# Mutating a nanobody against a DUF2442 domain-containing protein

The target was a DUF2442 domain-containing protein from Bacteroidota.

Target sequence: MGLIWITNAIYLEDYKIELAFNNNTKGVFDFENHLNQNIFLPLKDLEMFKKFKLNSWTVEWENGADFSPEFLLENLS

Starting nanobody, numbered sequentially along its chain: QLQLVESGGGLVQAGGSMRLSCAASRNIDEFFVGWHRQAPGKQRELVAKIDDEDANYADSVKGRFTISRDNTKNTVYLQMNSLKVEDTAVYYCAASSYLEEGRYWGQGTQVTVSS

This is the structural model for those sequences.
């Protein structure tokens, strides 16, 4: 697998974000069951979850949490 | 758990060179490793990222910076040439994989480029 980064991220509903990657892959990732680690626990608050931002490689939140773009790609639905 | 420690930062004059090292606490063969930087008052940005065979660079550093890895030493390097004042930042090493949600981060090393 080559180098991967997110090129676009659009909030859909609940904990679902549509993600596009530099390899032209696009899909929906459901974060609901991936928020159980300490840094991610605050994101269970949906108002905080919605405040994500796309940086030059992945999605990040105000508390410094971000996700591995490779993990997100591997687990798209 | 993976721990990352950056080193090699410091003060350098514009036009100079500097090499940063990111030492990992264990084998990094399955990780994608990158260098990020954060200048005062700016968001953290990706500088360079490497897997086994491929590297990618921010446009602002292409042709000046080279990322490389030495898996026998569990270390990733950033060779920075033709440094500019705009390259002044804290540089962070980060590692990610397709197996885990989060990323591992070092504590950073300061690079200051003086004119």
């Amino acid at each position: 697998m080559g180098l991967i980064w997110i090129t676009n991220a659009i909030y859909l509903e609940d904990y679902k974000i549509e993600l596009a990657f530099n390899n032209n892959t696009k899909g929906v990732f459901d974060f609901e069951n991936h928020l159980n680690q300490n840094i991610f626990l605050p994101l269970k608050d949906l108002e905080m979850f919605k405040k994500f931002k796309l940086n030059s490689w992945t999605v990040e939140w105000e508390n410094g949490a971000d996700f591995s773009p490779e993990f997100l790609l591997e687990n798209l639905s | 758990q993976l721990q990352l420690v950056e080193s090699g930062g410091g003060l350098v004059q514009a036009g100079g060179s500097m090499r940063l090292s990111c030492a990992a606490s264990r084998n990094i063969d399955e990780f994608f490793v990158g260098w990020h930087r954060q200048a005062p008052g700016k968001q953290r940005e990706l500088v360079a990222k490497i897997d086994d065979e491929d590297a990618n660079y921010a446009d602002s550093v292409k042709g000046r910076f080279t990322i490389s890895r030495d898996n026998t030493k569990n270390t990733v390097y950033l060779q920075m040439n033709s440094l500019k004042v705009e390259d002044t930042a804290v540089y962070y090493c980060a590692a990610s994989s397709y197996l885990e949600e989060g990323r591992y981060w070092g504590q950073g090393t300061q690079v200051t480029v003086s004119s």

Every structure and binding outcome here came from prediction, not measurement.

## Asp51 to Asn and Ser97 to Ala

Mutating the nanobody's Asp51 to Asn and Ser97 to Ala weakened predicted binding. In CDR2, Asn51 still lay against target Leu3 and added a hydrogen bond to the Met1 backbone. In CDR3, position 97 lost its backbone hydrogen bond to target Ser68, which bonded with later loop residues instead, and binder Glu101 left target Phe40. Neither mutation could be blamed individually, and the starting design remained the parent.

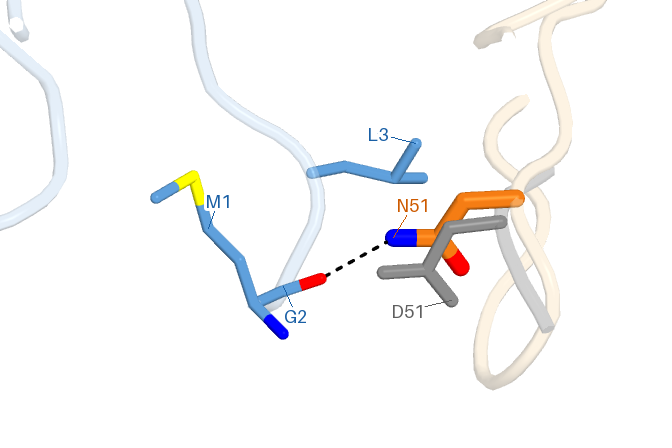
Asp51 to Asn near target Met1, Gly2 and Leu3, with the old side chain gray, the new one orange and target residues blue. The close-ups each come from a single predicted structure, whose polar contacts are dashed; the text goes by what most predictions agree on, which may be fewer bonds.

## Gly102 to Pro

Gly102 to Pro, in CDR3, was computed to be strongly unfavorable. The glycine had only grazed target Phe40, Asp66 and Ser68, yet the mutant could not be placed reliably on the target. Proline restricts the backbone and lacks an amide hydrogen, so it may have disrupted the loop's binding shape.

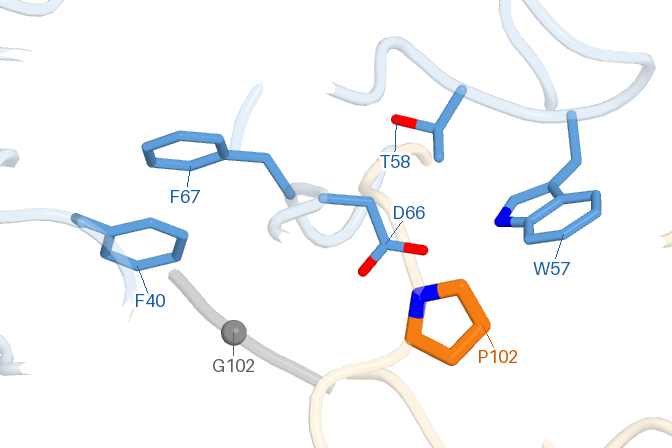
Gly102 to Pro, overlaid on the parent's pose near target Phe40, Trp57 and Asp66.

## Glu101 to Pro

Predicted binding was essentially unchanged by Glu101 to Pro. This CDR3 position gave up hydrogen bonds to target His34 and Gln37 and packing against His34 and Phe40. It kept its packing on target Phe67 and Phe71 and its main-chain bond with Ser68, suggesting that these mattered more than the polar side-chain contacts. The parent kept Glu101.

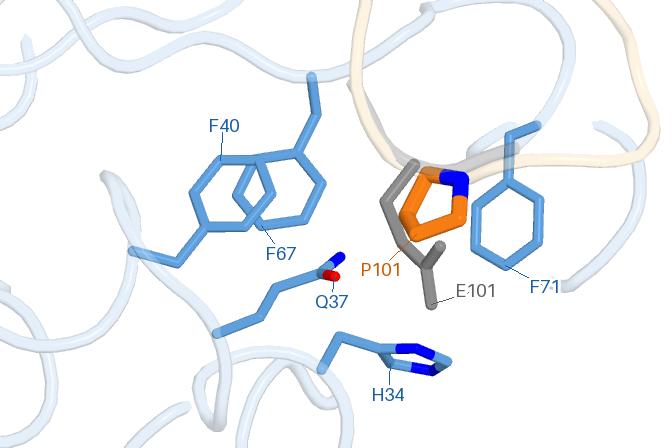
Glu101 to Pro among target His34, Gln37, Phe40, Phe67 and Phe71.

## Phe32 to Thr and Arg103 to Lys

Together, Phe32 to Thr and Arg103 to Lys strengthened predicted binding. In CDR1, Phe32 had rested against target Glu70, whereas Thr32 hydrogen-bonded to it and packed on target Trp57. A hydroxyl plausibly suited the carboxylate better than a phenyl ring did. In CDR3, Lys103 preserved the arginine's salt bridge to target Asp66 and its contact with Trp57.

Elsewhere, binder Arg44 gained a salt bridge to target Glu60, while binder Lys49 lost one to Glu70. The benefit could not be assigned to either mutation alone, and both passed into the new parent.

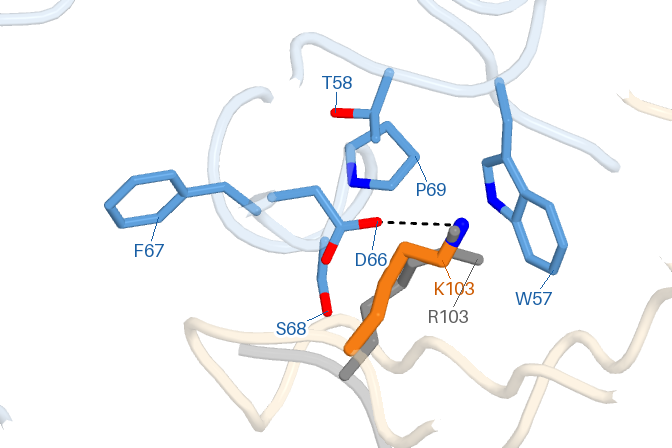
Arg103 to Lys beside target Trp57, Asp66 and Ser68.

## Gly102 to Pro alongside Thr32 and Lys103

In this parent, Gly102 to Pro made predicted binding much weaker. The glycine backbone had been hydrogen-bonded to target Ser68, and the mutant again had no dependable binding pose. The neighboring lysine evidently did not make the loop tolerant of proline.

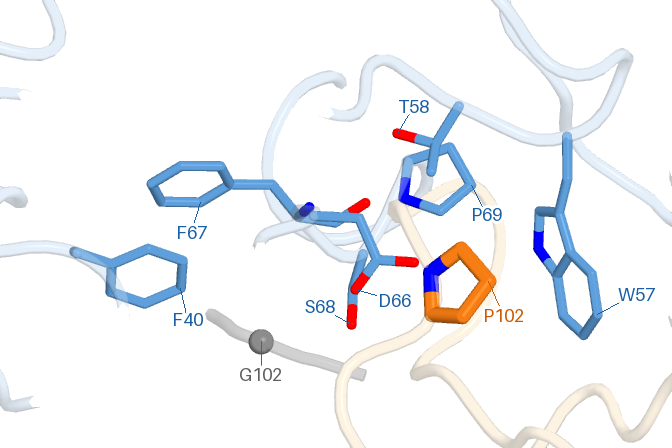
Gly102 to Pro, superimposed on the parent's pose near target Phe40, Asp66 and Ser68.

## Gly102 to Lys

Gly102 to Lys was computed to be neutral. Lys102 kept the backbone hydrogen bond to target Ser68 and leaned against Phe40. The position thus had room for a long side chain, which pointed to proline's unusual backbone as the earlier difficulty. The lysine was not carried forward.

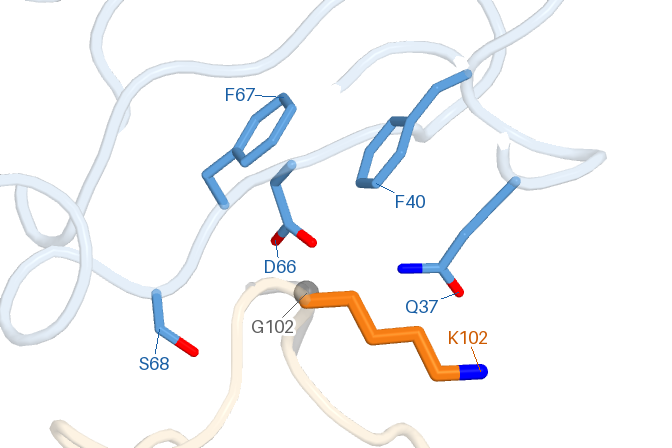
Gly102 to Lys near target Gln37, Phe40 and Ser68.

## Ser97 to Gly

Predicted binding was far weaker after Ser97 to Gly. This CDR3 serine had made only marginal contact with target Ser68, Glu70 and Phe71, but no reliable complex emerged without it. Direct contacts explained little; glycine may have made the loop too flexible.

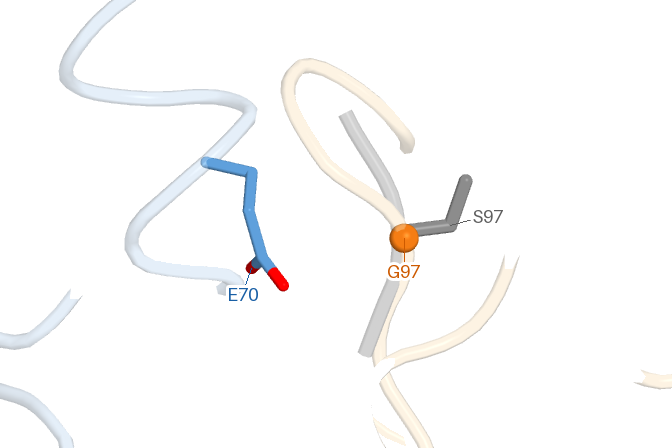
Ser97 to Gly, overlaid on the parent's pose beside target Glu70.

## Ala94 to Val

At the base of CDR3, Ala94 to Val was computed to be unfavorable. Alanine had packed against target Trp57, whereas valine hardly met it, and binder Ser96 lost its packing and hydrogen bond with the same tryptophan. The branched side chain probably disturbed a close fit around the indole ring, and the parent kept alanine.

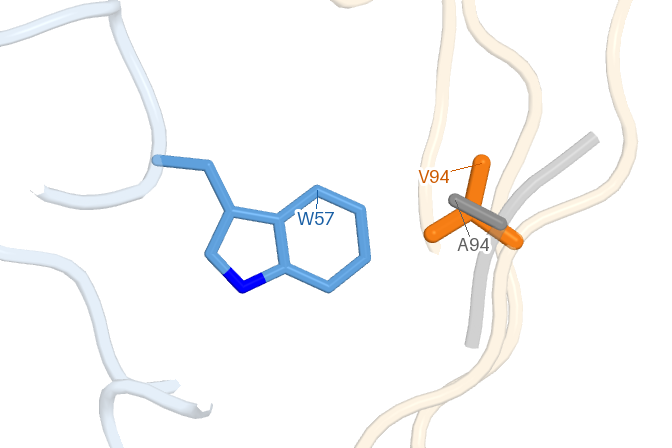
Ala94 to Val beside target Trp57.

## Tyr98 to Phe

Tyr98 to Phe made no appreciable difference to predicted binding. Either ring at this CDR3 position lay against Glu70 and Glu74 on a target helix, so the hydroxyl appeared dispensable. Tyrosine was retained.

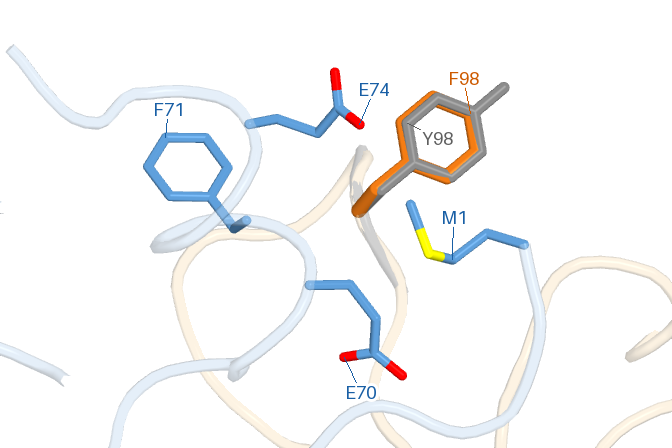
Tyr98 to Phe near target Met1, Glu70, Phe71 and Glu74.

## Asn56 to Gly

The CDR2 mutation Asn56 to Gly gave weaker predicted binding and was discarded. Asparagine had packed on target Trp5, while glycine managed only a faint contact with Leu3. Binder Leu46 and Lys49 also lost contacts with target Ser56, as did binder Ala94 with Trp57. The asparagine may therefore have helped to seat this whole face of the nanobody.

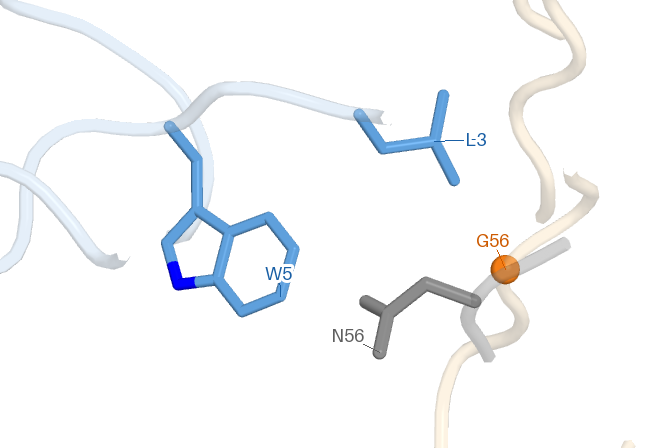
Asn56 to Gly near target Leu3 and Trp5.

## Leu99 to Tyr

Leu99 to Tyr was computed to be favorable, and this mutant became the parent. Both side chains merely brushed target Phe71, so their contacts did not explain the gain. Elsewhere in CDR3, backbone hydrogen bonding to target Ser68 moved from binder Glu100 and Gly102 to Ser97, hinting at an indirect effect on loop shape.

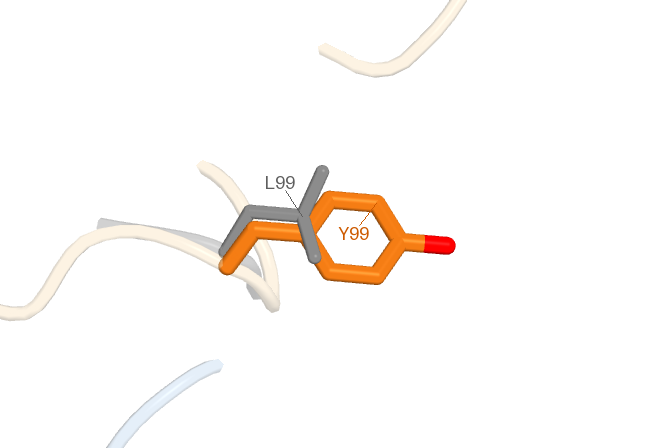
Leu99 to Tyr, with no target residue near enough to be drawn.

## Tyr99 to Met and Glu101 to Lys

Combining Tyr99 to Met with Glu101 to Lys weakened predicted binding. Met99 made no lasting contact with the target. Lys101 kept the packing on target Phe40, Phe67 and Phe71 and hydrogen-bonded to the His34 backbone. Losing the tyrosine, placing a positive charge among these rings, or both could have been responsible. Neither mutation was kept.

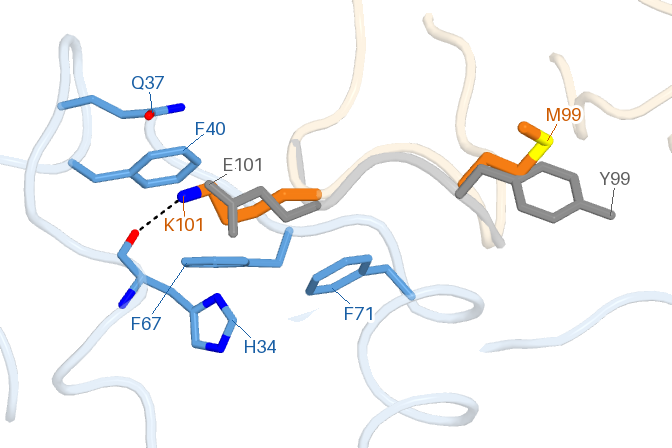
Tyr99 to Met and Glu101 to Lys, with target His34, Phe40, Phe67 and Phe71.

## Glu101 to Ile and Gly102 to Pro

The pairing of Glu101 to Ile with Gly102 to Pro was computed to be highly unfavorable. The modelled complex was too uncertain to reveal new contacts. Because Pro102 alone had done the same in earlier parents, it was the likely cause, and the mutant said little about isoleucine.

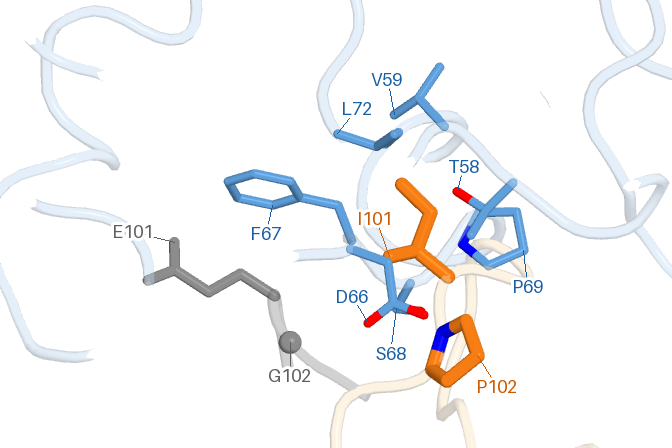
Glu101 to Ile and Gly102 to Pro, laid over the parent's pose near target Phe67, Ser68 and Leu72.

## Glu101 to Ile

With Glu101 to Ile alone, predicted binding was stronger. Isoleucine gave up the hydrogen bond to target His34 and the packing on Phe40, but kept Phe67, Phe71 and the main-chain bond with Ser68. It also packed against target Phe29, His34 and Leu72. A branched hydrocarbon apparently filled this largely nonpolar pocket better than a carboxylate did. Binder Arg44 also gained a salt bridge to target Asp66, and the mutant became the parent.

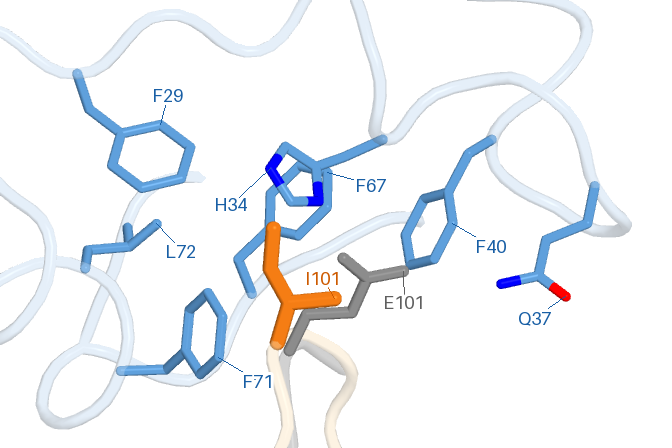
Glu101 to Ile among target Phe29, His34, Phe67, Phe71 and Leu72.

## Ile101 to Glu and Lys103 to Arg

Reverting Ile101 to Glu and Lys103 to Arg was computed to be unfavorable. Glu101 regained its hydrogen bond to target His34 but lost Phe29 and Leu72. Arg103 held the salt bridge to target Asp66 but no longer packed on Trp57 or Phe67. The preceding mutant implicated the loss of isoleucine, although arginine's share remained unknown. The parent was retained.

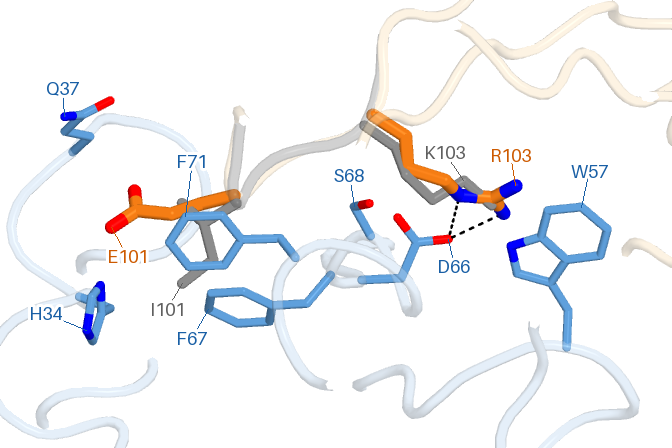
Ile101 to Glu and Lys103 to Arg, with target His34, Trp57, Asp66 and Phe71.

## Ile101 to Pro and Lys103 to Arg

Ile101 to Pro with Lys103 to Arg left predicted binding weaker, and the pair was dropped. Proline contacted target Phe67 and Phe71 but did not reach Phe29, His34 or Leu72. Arg103 still paired with target Asp66, while binder Arg44 lost its salt bridges to Glu60 and Asp66. Proline had earlier only matched glutamate, so an underfilled pocket was a reasonable explanation, though arginine may have contributed.

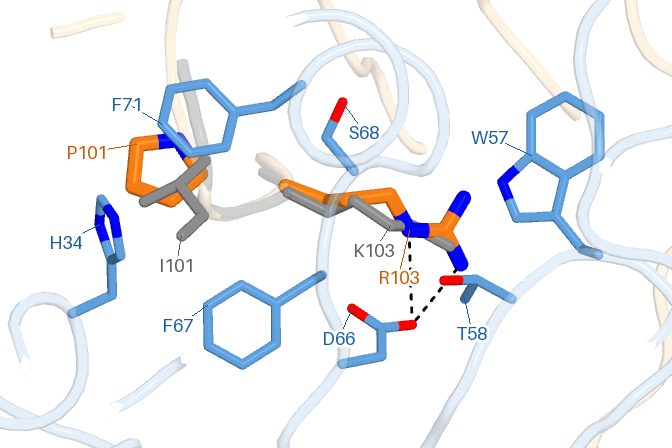
Ile101 to Pro and Lys103 to Arg, with target Trp57, Asp66, Phe67 and Phe71.

## Ala94 to Val alongside Tyr99 and Ile101

In this parent, Ala94 to Val led to weaker predicted binding and was set aside. Valine had no stable contact to replace alanine's packing on target Trp57, and binder Ser96 again lost its packing on that ring. The repetition supported the inference that this position needed a small side chain.

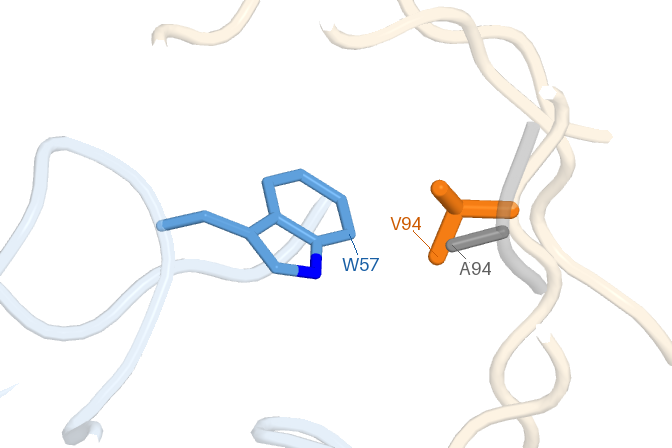
Ala94 to Val next to target Trp57.

## The resulting design and the target's preferences

The best design carried Phe32 to Thr, Leu99 to Tyr, Glu101 to Ile and Arg103 to Lys. Its predicted binding was far stronger than that of the starting nanobody, and its interface was modelled with confidence.

Final sequence: QLQLVESGGGLVQAGGSMRLSCAASRNIDEFTVGWHRQAPGKQRELVAKIDDEDANYADSVKGRFTISRDNTKNTVYLQMNSLKVEDTAVYYCAASSYYEIGKYWGQGTQVTVSS

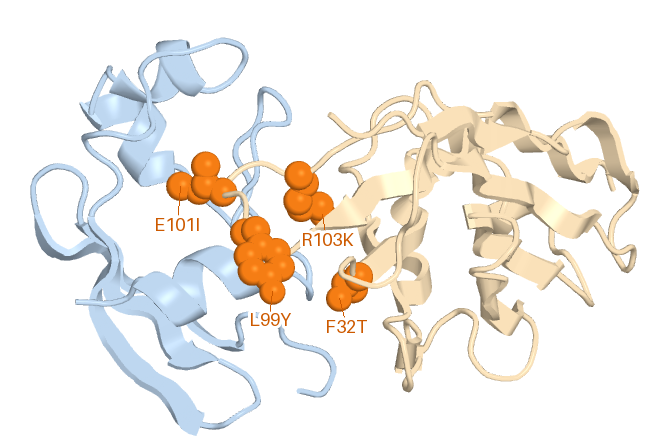
The whole final complex, with the target pale blue, the binder pale orange and side chains that differ from the start as orange spheres.

The predictions favored a branched hydrophobic residue, isoleucine, at binder position 101, filling the pocket of target Phe29, His34, Phe67, Phe71 and Leu72 while the CDR3 backbone bonded to Ser68. They favored Thr32 and Lys103 as a pair, offering a hydroxyl to target Glu70 and a positive charge to Asp66, with framework Arg44 adding salt bridges to Glu60 and Asp66. A small Ala94 suited target Trp57, and binder Asn56 supplied packing on Trp5. Either aromatic ring served at position 98, and tyrosine was preferred at 99 for reasons the contacts left open.

The changes to avoid, according to the predictions, were valine at binder position 94, glycine at 56 and, above all, glycine at 97 or proline at 102, where the target appeared to require a particular CDR3 backbone shape.